# Interface changes in a minibinder against a DUF2384 protein

The target is a DUF2384 domain-containing protein from Comamonadaceae, or possibly one domain of it: MDQAFRASGGIAGSDEVTALLRRHTDQPISVLARWIVDRDVLCFHWQSRSMLPLFQFDPHTLTPRQPVVAVLGELAPALSDWEIALWFARCNPWLDDAAPVDAIDVDQRAVYEAARVDRYLIHG

The starting design is an 87-residue minibinder: MSEDEIDRLEEKYERLLERFEKAFAVFEEKAARAGSEEELFSEAYALMRKLRRLFGGDDPRSREYFRFLKSEIMEFRYSVYQKRFKN

Backbone model:
């Protein structure tokens, strides 16, 4: 998991994300909690920590990137956050065997369509 | 559920989250000054009780907030324990 996201900025603990968010808000825990509960961000539990892949954030504003939010909206009804993280990390046949995490900066529409197809194949 | 009902729920949770954020900041200060492992756990437990009062409802949204915020309390407590009291 961790190595799969290394080229895309890595994975951060929720404590690291809230520390970065303090530059943007005086309520970083509240902001992050709302994003997680609203499924605007991917957050999975690993080794007793809440972990967030950093590729999903705009590096300047530290807000969720909308192309990623759209993909989460398609996959969340069918997949857990852990399964979505794996989906982003693994080579995808609809993307010429690119991983969605790498492809989303190049062709966000293709990644979104791949998510729709894979959601259908899981549950329709 | 109507859009007005959704908006009211969102405003409710915003207020609850603001209250929790302030309580968490107080907990962070007290944890940093805790004189013993027992004091650290007592402060974490007090915040956990407040979390249950704020987000103890049976609705799915309260449960999701509770789960994440509980994890944040426990992660911070363990971090302090590791730095100050382990050994």
């Amino acid at each position: 998991m961790d190595q799969a996201f290394r080229a895309s900025g890595g994975i951060a603990g929720s404590d690291e994300v809230t520390a970065l968010l303090r530059r943007h808000t005086d309520q970083p825990i509240s902001v992050l909690a709302r994003w997680i509960v609203d499924r605007d961000v991917l957050c999975f539990h690993w080794q007793s920590r809440s972990m967030l892949p950093l590729f999903q954030f705009d590096p300047h504003t530290l807000t969720p990137r909308q192309p990623v939010v759209a993909v989460l909206g398609e996959l969340a009804p069918a997949l857990s956050d852990w399964e979505i993280a794996l989906w982003f990390a693994r080579c995808n046949p609809w993307l010429d065997d690119a991983a969605p995490v790498d492809a989303i900066d190049v062709d966000q529409r293709a990644v979104y369509e791949a998510a729709r197809v894979d959601r259908y194949l899981i549950h329709g | 559920m109507s859009e007005d009902e959704i908006d009211r729920l969102e405003e409710k949770y915003e207020r609850l989250l603001e209250r929790f954020e302030k309580a968490f900041a107080v907990f962070e200060e007290k944890a940093a000054r805790a004189g013993s492992e027992e004091e650290l756990f007592s402060e974490a437990y007090a915040l956990m009780r407040k979390l249950r009062r704020l987000f103890g409802g049976d609705d799915p949204r309260s449960r999701e907030y509770f789960r994440f915020l509980k994890s944040e309390i426990m992660e911070f407590r363990y971090s302090v324990y590791q730095k100050r009291f382990k050994n």

Helices 1 and 3 of the binder face a largely helical site. At its centre, target I29, L32, A33, I36 and V37 form a hydrophobic patch beside the polar Q27 and S30. Around it lie target S14, D15, R22, R34 and D38, and a strand bearing R49 and S50.

All structures and binding outcomes here are computed, not measured. Each step alters the baseline, the best design so far. Target residues are labelled as such, and all others belong to the binder.

## Step 1: E18T and Y65R

E18T shortens a helix 1 residue resting on target Q27, and Y65R replaces a helix 3 ring lying across target A33, R34 and V37. As long as both changes are included, the binder is predicted to fall far short of the baseline. No reliable pose emerges. Arginine may be ill suited to a partly nonpolar surface beside the positive target R34.

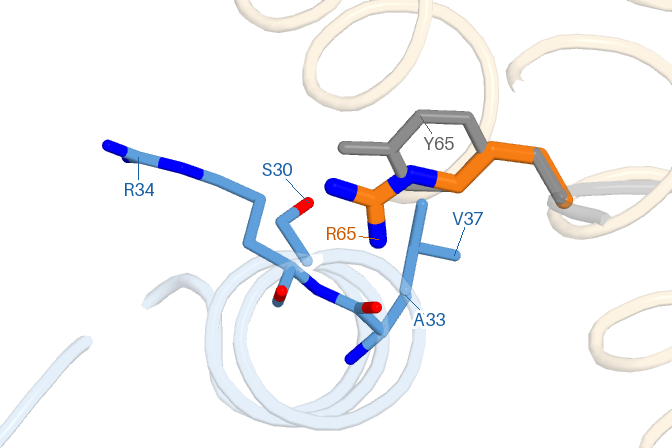
Y65R overlaid on the baseline pose near target A33, R34 and V37, with the old side chain gray, the new one orange and target residues blue. Only one of the repeated predictions is pictured each time, with dashes for its possible hydrogen bonds; the text follows the consensus of the predictions, so the two can differ.

## Step 2: L17F, E18R and F24Y

On helix 1, L17F enlarges a residue touching target S30 and R34, E18R reverses a charge by target Q27, and F24Y adds a hydroxyl by target I29. The variant's affinity is estimated to be lower than the baseline's. F17 additionally reaches target A33 and Y24 keeps its contact, but R18 only grazes target Q27. These modest shifts do not clearly explain the loss.

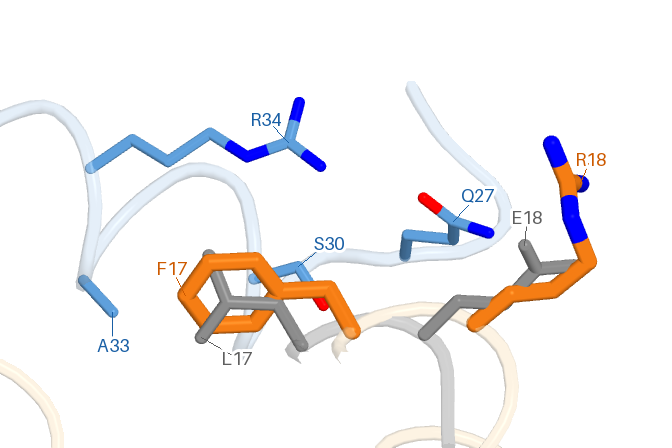
L17F and E18R beside target Q27, S30, A33 and R34.

## Step 3: E21R, F68W and E75K

E21R and E75K reverse the charges of glutamates that hydrogen-bond to the target, E21 at I29 and S30, and E75 at S50. F68W enlarges the ring on target L32, A33 and I36. This variant is expected to bind far more weakly than the baseline. It cannot be placed with confidence, perhaps because the basic side chains cannot accept the glutamates' hydrogen bonds.

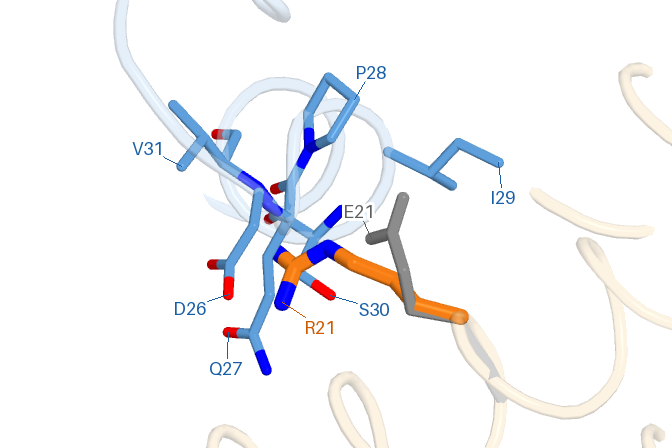
E21R overlaid on the baseline pose near target Q27, I29 and S30.

## Step 4: L17M, E21W and E75K

L17M alters the leucine against target S30 and R34, while E21W and E75K replace the same hydrogen-bonding glutamates. With the baseline as reference, predicted affinity drops sharply. The bound arrangement is uncertain, but tryptophan may be too bulky for E21's niche, and lysine may repel target R49.

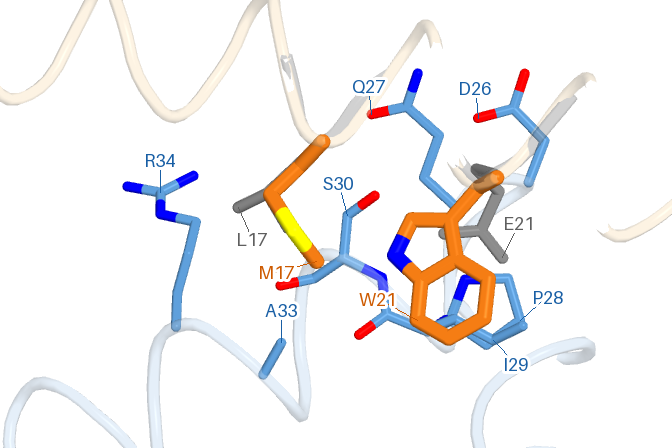
E21W and L17M overlaid on the baseline pose near target I29, S30 and R34.

## Step 5: E14D, E64S and L69E

E14D and E64S shorten residues that respectively brush target R34 and rest on target V37. L69E charges a position just reaching target I29 and A33. With these changes included, the binder is expected to underperform the baseline by a wide margin. No dependable complex results, possibly because a carboxylate is costly to bury beside the hydrophobic patch.

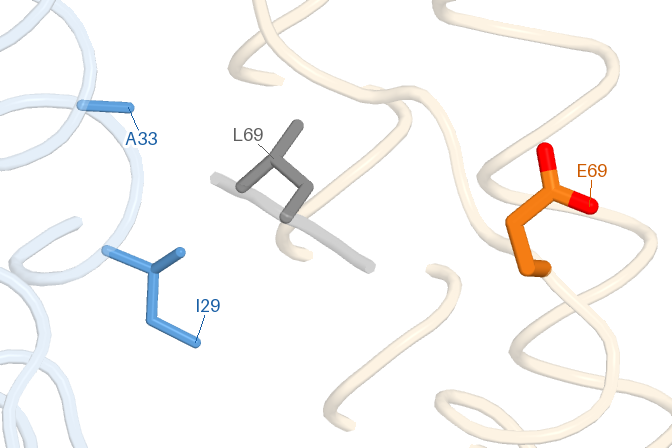
L69E overlaid on the baseline pose near target I29 and A33.

## Step 6: E14W and L17A

E14W puts a large ring where glutamate skims target R34, and L17A trims the leucine touching target S30 and R34. Affinity is estimated to be far below the baseline's. The pose is unreliable, and either lost leucine packing or added bulk could be responsible.

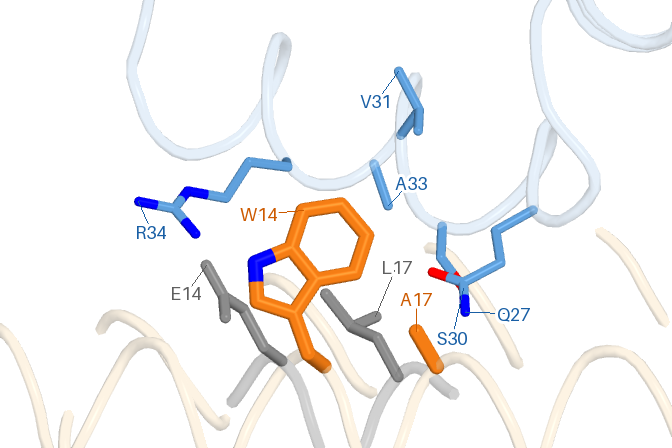
L17A and E14W near target S30 and R34.

## Step 7: E28P, E72K and E75G

E28P removes a glutamate salt-bridged to target R22, while E72K and E75G replace those bonded to target S14 and S50. The variant is predicted to show much weaker binding than the baseline. Its contacts cannot be assigned, but proline and glycine both tend to destabilize helices, which may compound the loss of polar partners.

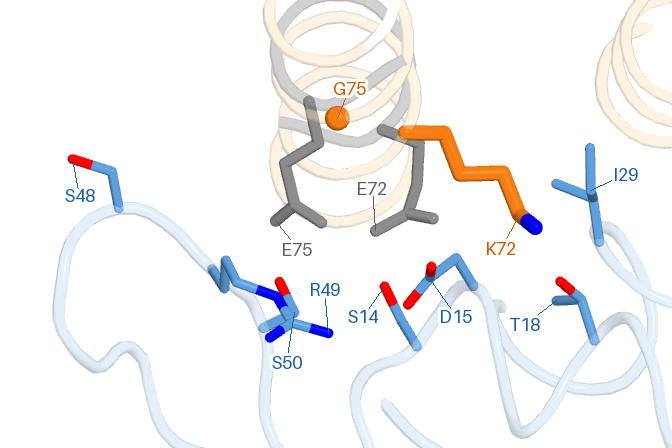
E75G and E72K overlaid on the baseline pose near target S14, R49 and S50.

## Step 8: E5D, F68Q and E75F

E5D lies outside the interface, F68Q removes the ring on target L32, A33 and I36, and E75F replaces the acid bonded to target S50. Relative to the baseline, computed affinity decreases steeply.

Q68 hydrogen-bonds to target S50 but loses target L32. F75 touches target D15 and R49 without the glutamate's hydrogen bonds, and helix 1 loses some packing. Exchanging polar and nonpolar character probably suits neither position.

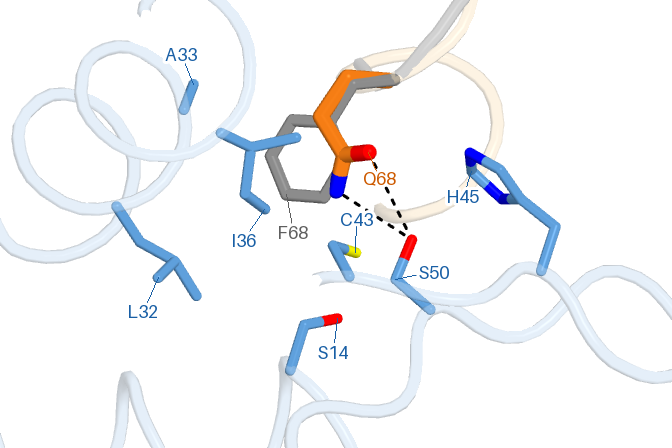
F68Q among target L32, A33, I36 and S50.

## Step 9: R61E, E72D and E75I

R61E reverses the charge paired with target D38. E72D shortens the partner of target S14, and E75I makes that of target S50 nonpolar. As long as it carries this set, the binder is predicted to trail the baseline badly. No trustworthy pose is found; repulsion from target D38 and lost hydrogen bonds are plausible causes.

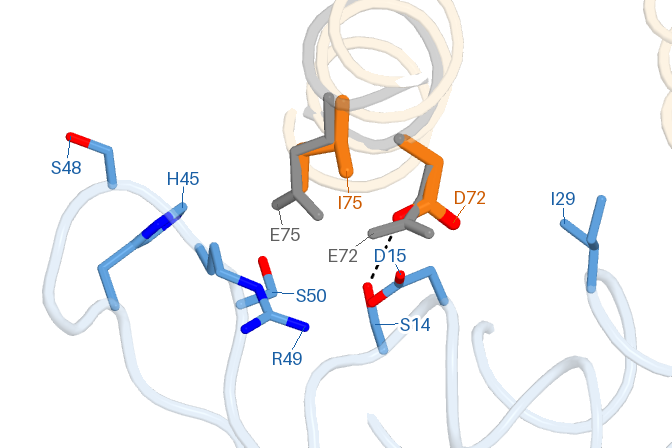
E75I and E72D near target S14, R49 and S50.

## Step 10: E21F and Y65Q

E21F places a ring where glutamate bonds to target I29 and S30, and Y65Q removes one from target A33, R34 and V37. The variant's estimated affinity is much lower than the baseline's. Its placement is unresolved, perhaps reflecting crowding at position 21 and poorer coverage at 65.

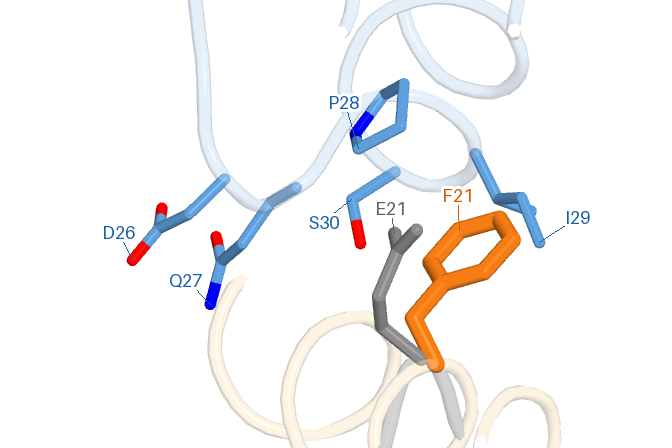
E21F overlaid on the baseline pose near target Q27, I29 and S30.

## Step 11: E64A and S79R

On helix 3, E64A trims a glutamate lying against target V37, and S79R lengthens a serine with no stable target contact. The variant is predicted to bind more strongly than the baseline, and both changes are carried forward.

A64 still touches target V37, although R61 no longer does, and R79 forms a salt bridge with target D15. That pairing likely extends the interface, while alanine favors the helix and suits a nonpolar neighbour. Their contributions cannot be separated.

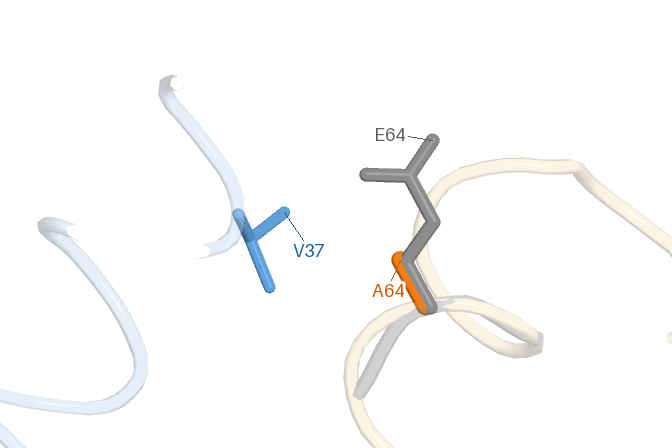
E64A beside target V37.

## Step 12: E18V and E21S

E18V replaces a glutamate on target Q27, and E21S shortens the one bonded to target I29 and S30. Against the new baseline, modelled affinity falls greatly. Both new residues make only glancing contact, and S71 loses its hydrogen bond to target S50. The likely problem is that E21's interactions disappear with nothing gained in return.

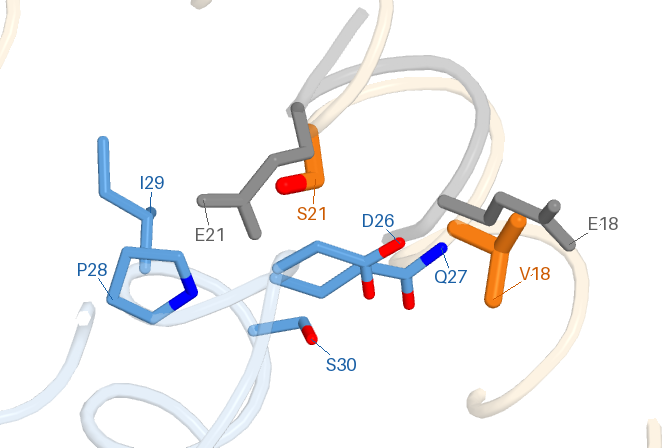
E21S and E18V near target Q27, I29 and S30.

## Step 13: E14Y, E21L and F24K

E14Y alters a marginal neighbour of target R34, E21L removes the carboxylate bonded to target I29 and S30, and F24K replaces a ring on target I29. With these changes present, the binder is expected to lag far behind the baseline. No convincing pose is obtained. Lysine plausibly covers target I29 poorly, adding to the cost of the missing hydrogen bonds.

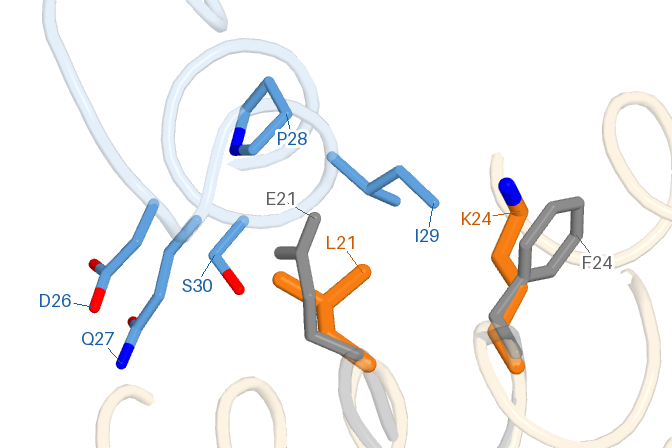
E21L and F24K overlaid on the baseline pose near target I29 and S30.

## Step 14: E18V, F24W and E72Q

E18V again alters the contact with target Q27, F24W enlarges the ring on target I29, and E72Q neutralizes the partner of target S14. Affinity is estimated to be higher than the baseline's, so this variant takes its place.

W24 stays on target I29, Q72 hydrogen-bonds to target S14 and S50, and E75 gains packing against target S50. V18 makes little contact, and E21 loses target P28. The amide's ability to both donate and accept hydrogen bonds may help, as may the broader ring. Valine's presence here also points to E21S as the likelier liability in step 12.

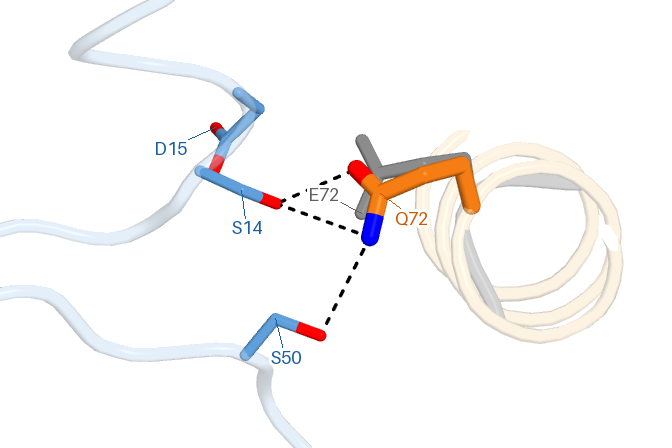
E72Q with target S14, D15 and S50.

## Step 15: E21A, A25D and L69F

E21A removes the carboxylate bonded to target I29 and S30. A25D adds an acid at a position with no lasting contact, and L69F enlarges a leucine that scarcely reaches target I29 and A33. The variant is expected to show stronger binding than the baseline, and all three changes are kept.

A21 retains only target Q27, and F20 slips from target I29. However, D25 forms a salt bridge with target R22, and F69 covers target I29, S30 and A33. V18 also settles against target Q27, and Q72 against target I29. These gains apparently outweigh the lost hydrogen bonds, so E21 is replaceable in this setting, despite the poor predictions for every earlier variant lacking it.

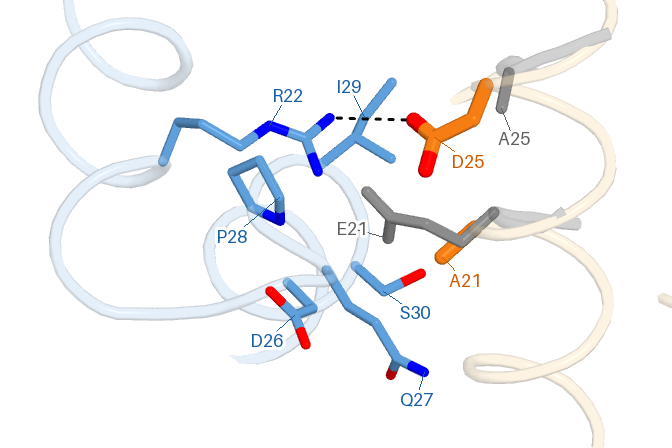
E21A and A25D near target R22, Q27, I29 and S30.

## Step 16: F20M, E75S and R79N

F20M replaces a ring that now only brushes target I29. E75S shortens the glutamate on target R49 and S50, and R79N removes the charge paired with target D15. Following these changes, predicted affinity decreases from the baseline. M20 grazes target S30 and F68 gains target I29, but S75 and N79 hold no steady contact, probably because they are too short.

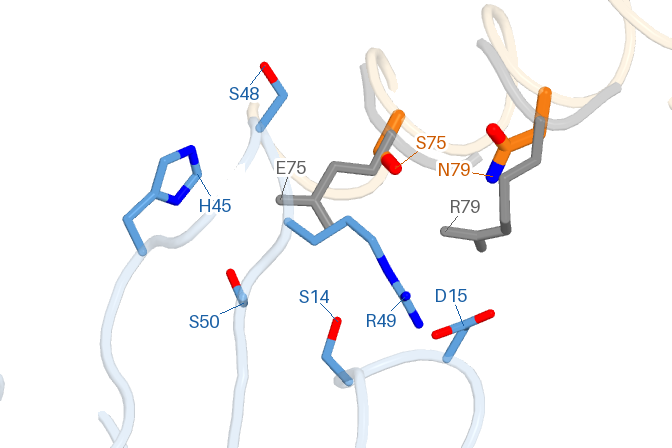
E75S and R79N near target D15, R49 and S50.

## Step 17: E14F, Y65L and S71A

E14F alters a residue now clear of the target, Y65L replaces the ring on target A33, R34 and V37, and S71A removes a hydroxyl just reaching target H45 and S50. As long as these changes are included, the binder is predicted to bind far less well than the baseline. The pose is indeterminate, and leucine may be unable to cover the surface that tyrosine spans.

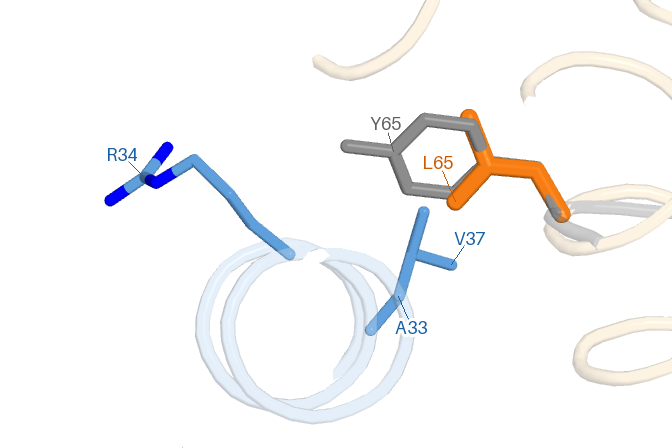
Y65L overlaid on the baseline pose near target A33, R34 and V37.

## The resulting design

The best design is that of step 15, which carries E18V, E21A, F24W, A25D, E64A, L69F, E72Q and S79R. Its interface is modelled with confidence, and it is predicted to bind far better than the starting design.

Its sequence is: MSEDEIDRLEEKYERLLVRFAKAWDVFEEKAARAGSEEELFSEAYALMRKLRRLFGGDDPRSRAYFRFFKSQIMEFRYRVYQKRFKN

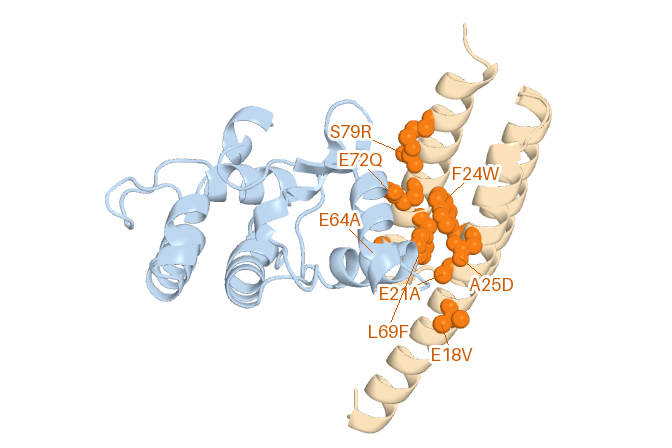
The whole final complex, with the target pale blue, the binder pale orange and side chains that differ from the start as orange spheres.

## What the target wants from a binder

Because every step combines changes, preferences at single positions remain inferences. The predictions favor an aromatic centre, with Y65, F68 and F69 over the target's hydrophobic patch and W24 on target I29. Smaller nonpolar residues line its edges: L17 on target S30, V18 and A21 on target Q27, and A64 on target V37.

Around this centre, they favor complementary charges, with D25 facing target R22, R61 facing target D38 and R79 facing target D15. Positions 72 and 75 suit polar side chains long enough to hydrogen-bond, glutamine to target S14 and S50 and glutamate to target S50.

The predictions disfavor designs that lose the rings at 65 or 68, put charge at 24 or 69, replace E75, or bring proline or glycine into the contacting helices. They also disfavor bulky replacements for E21, and support giving up its hydrogen bonds only where alanine comes with new contacts nearby.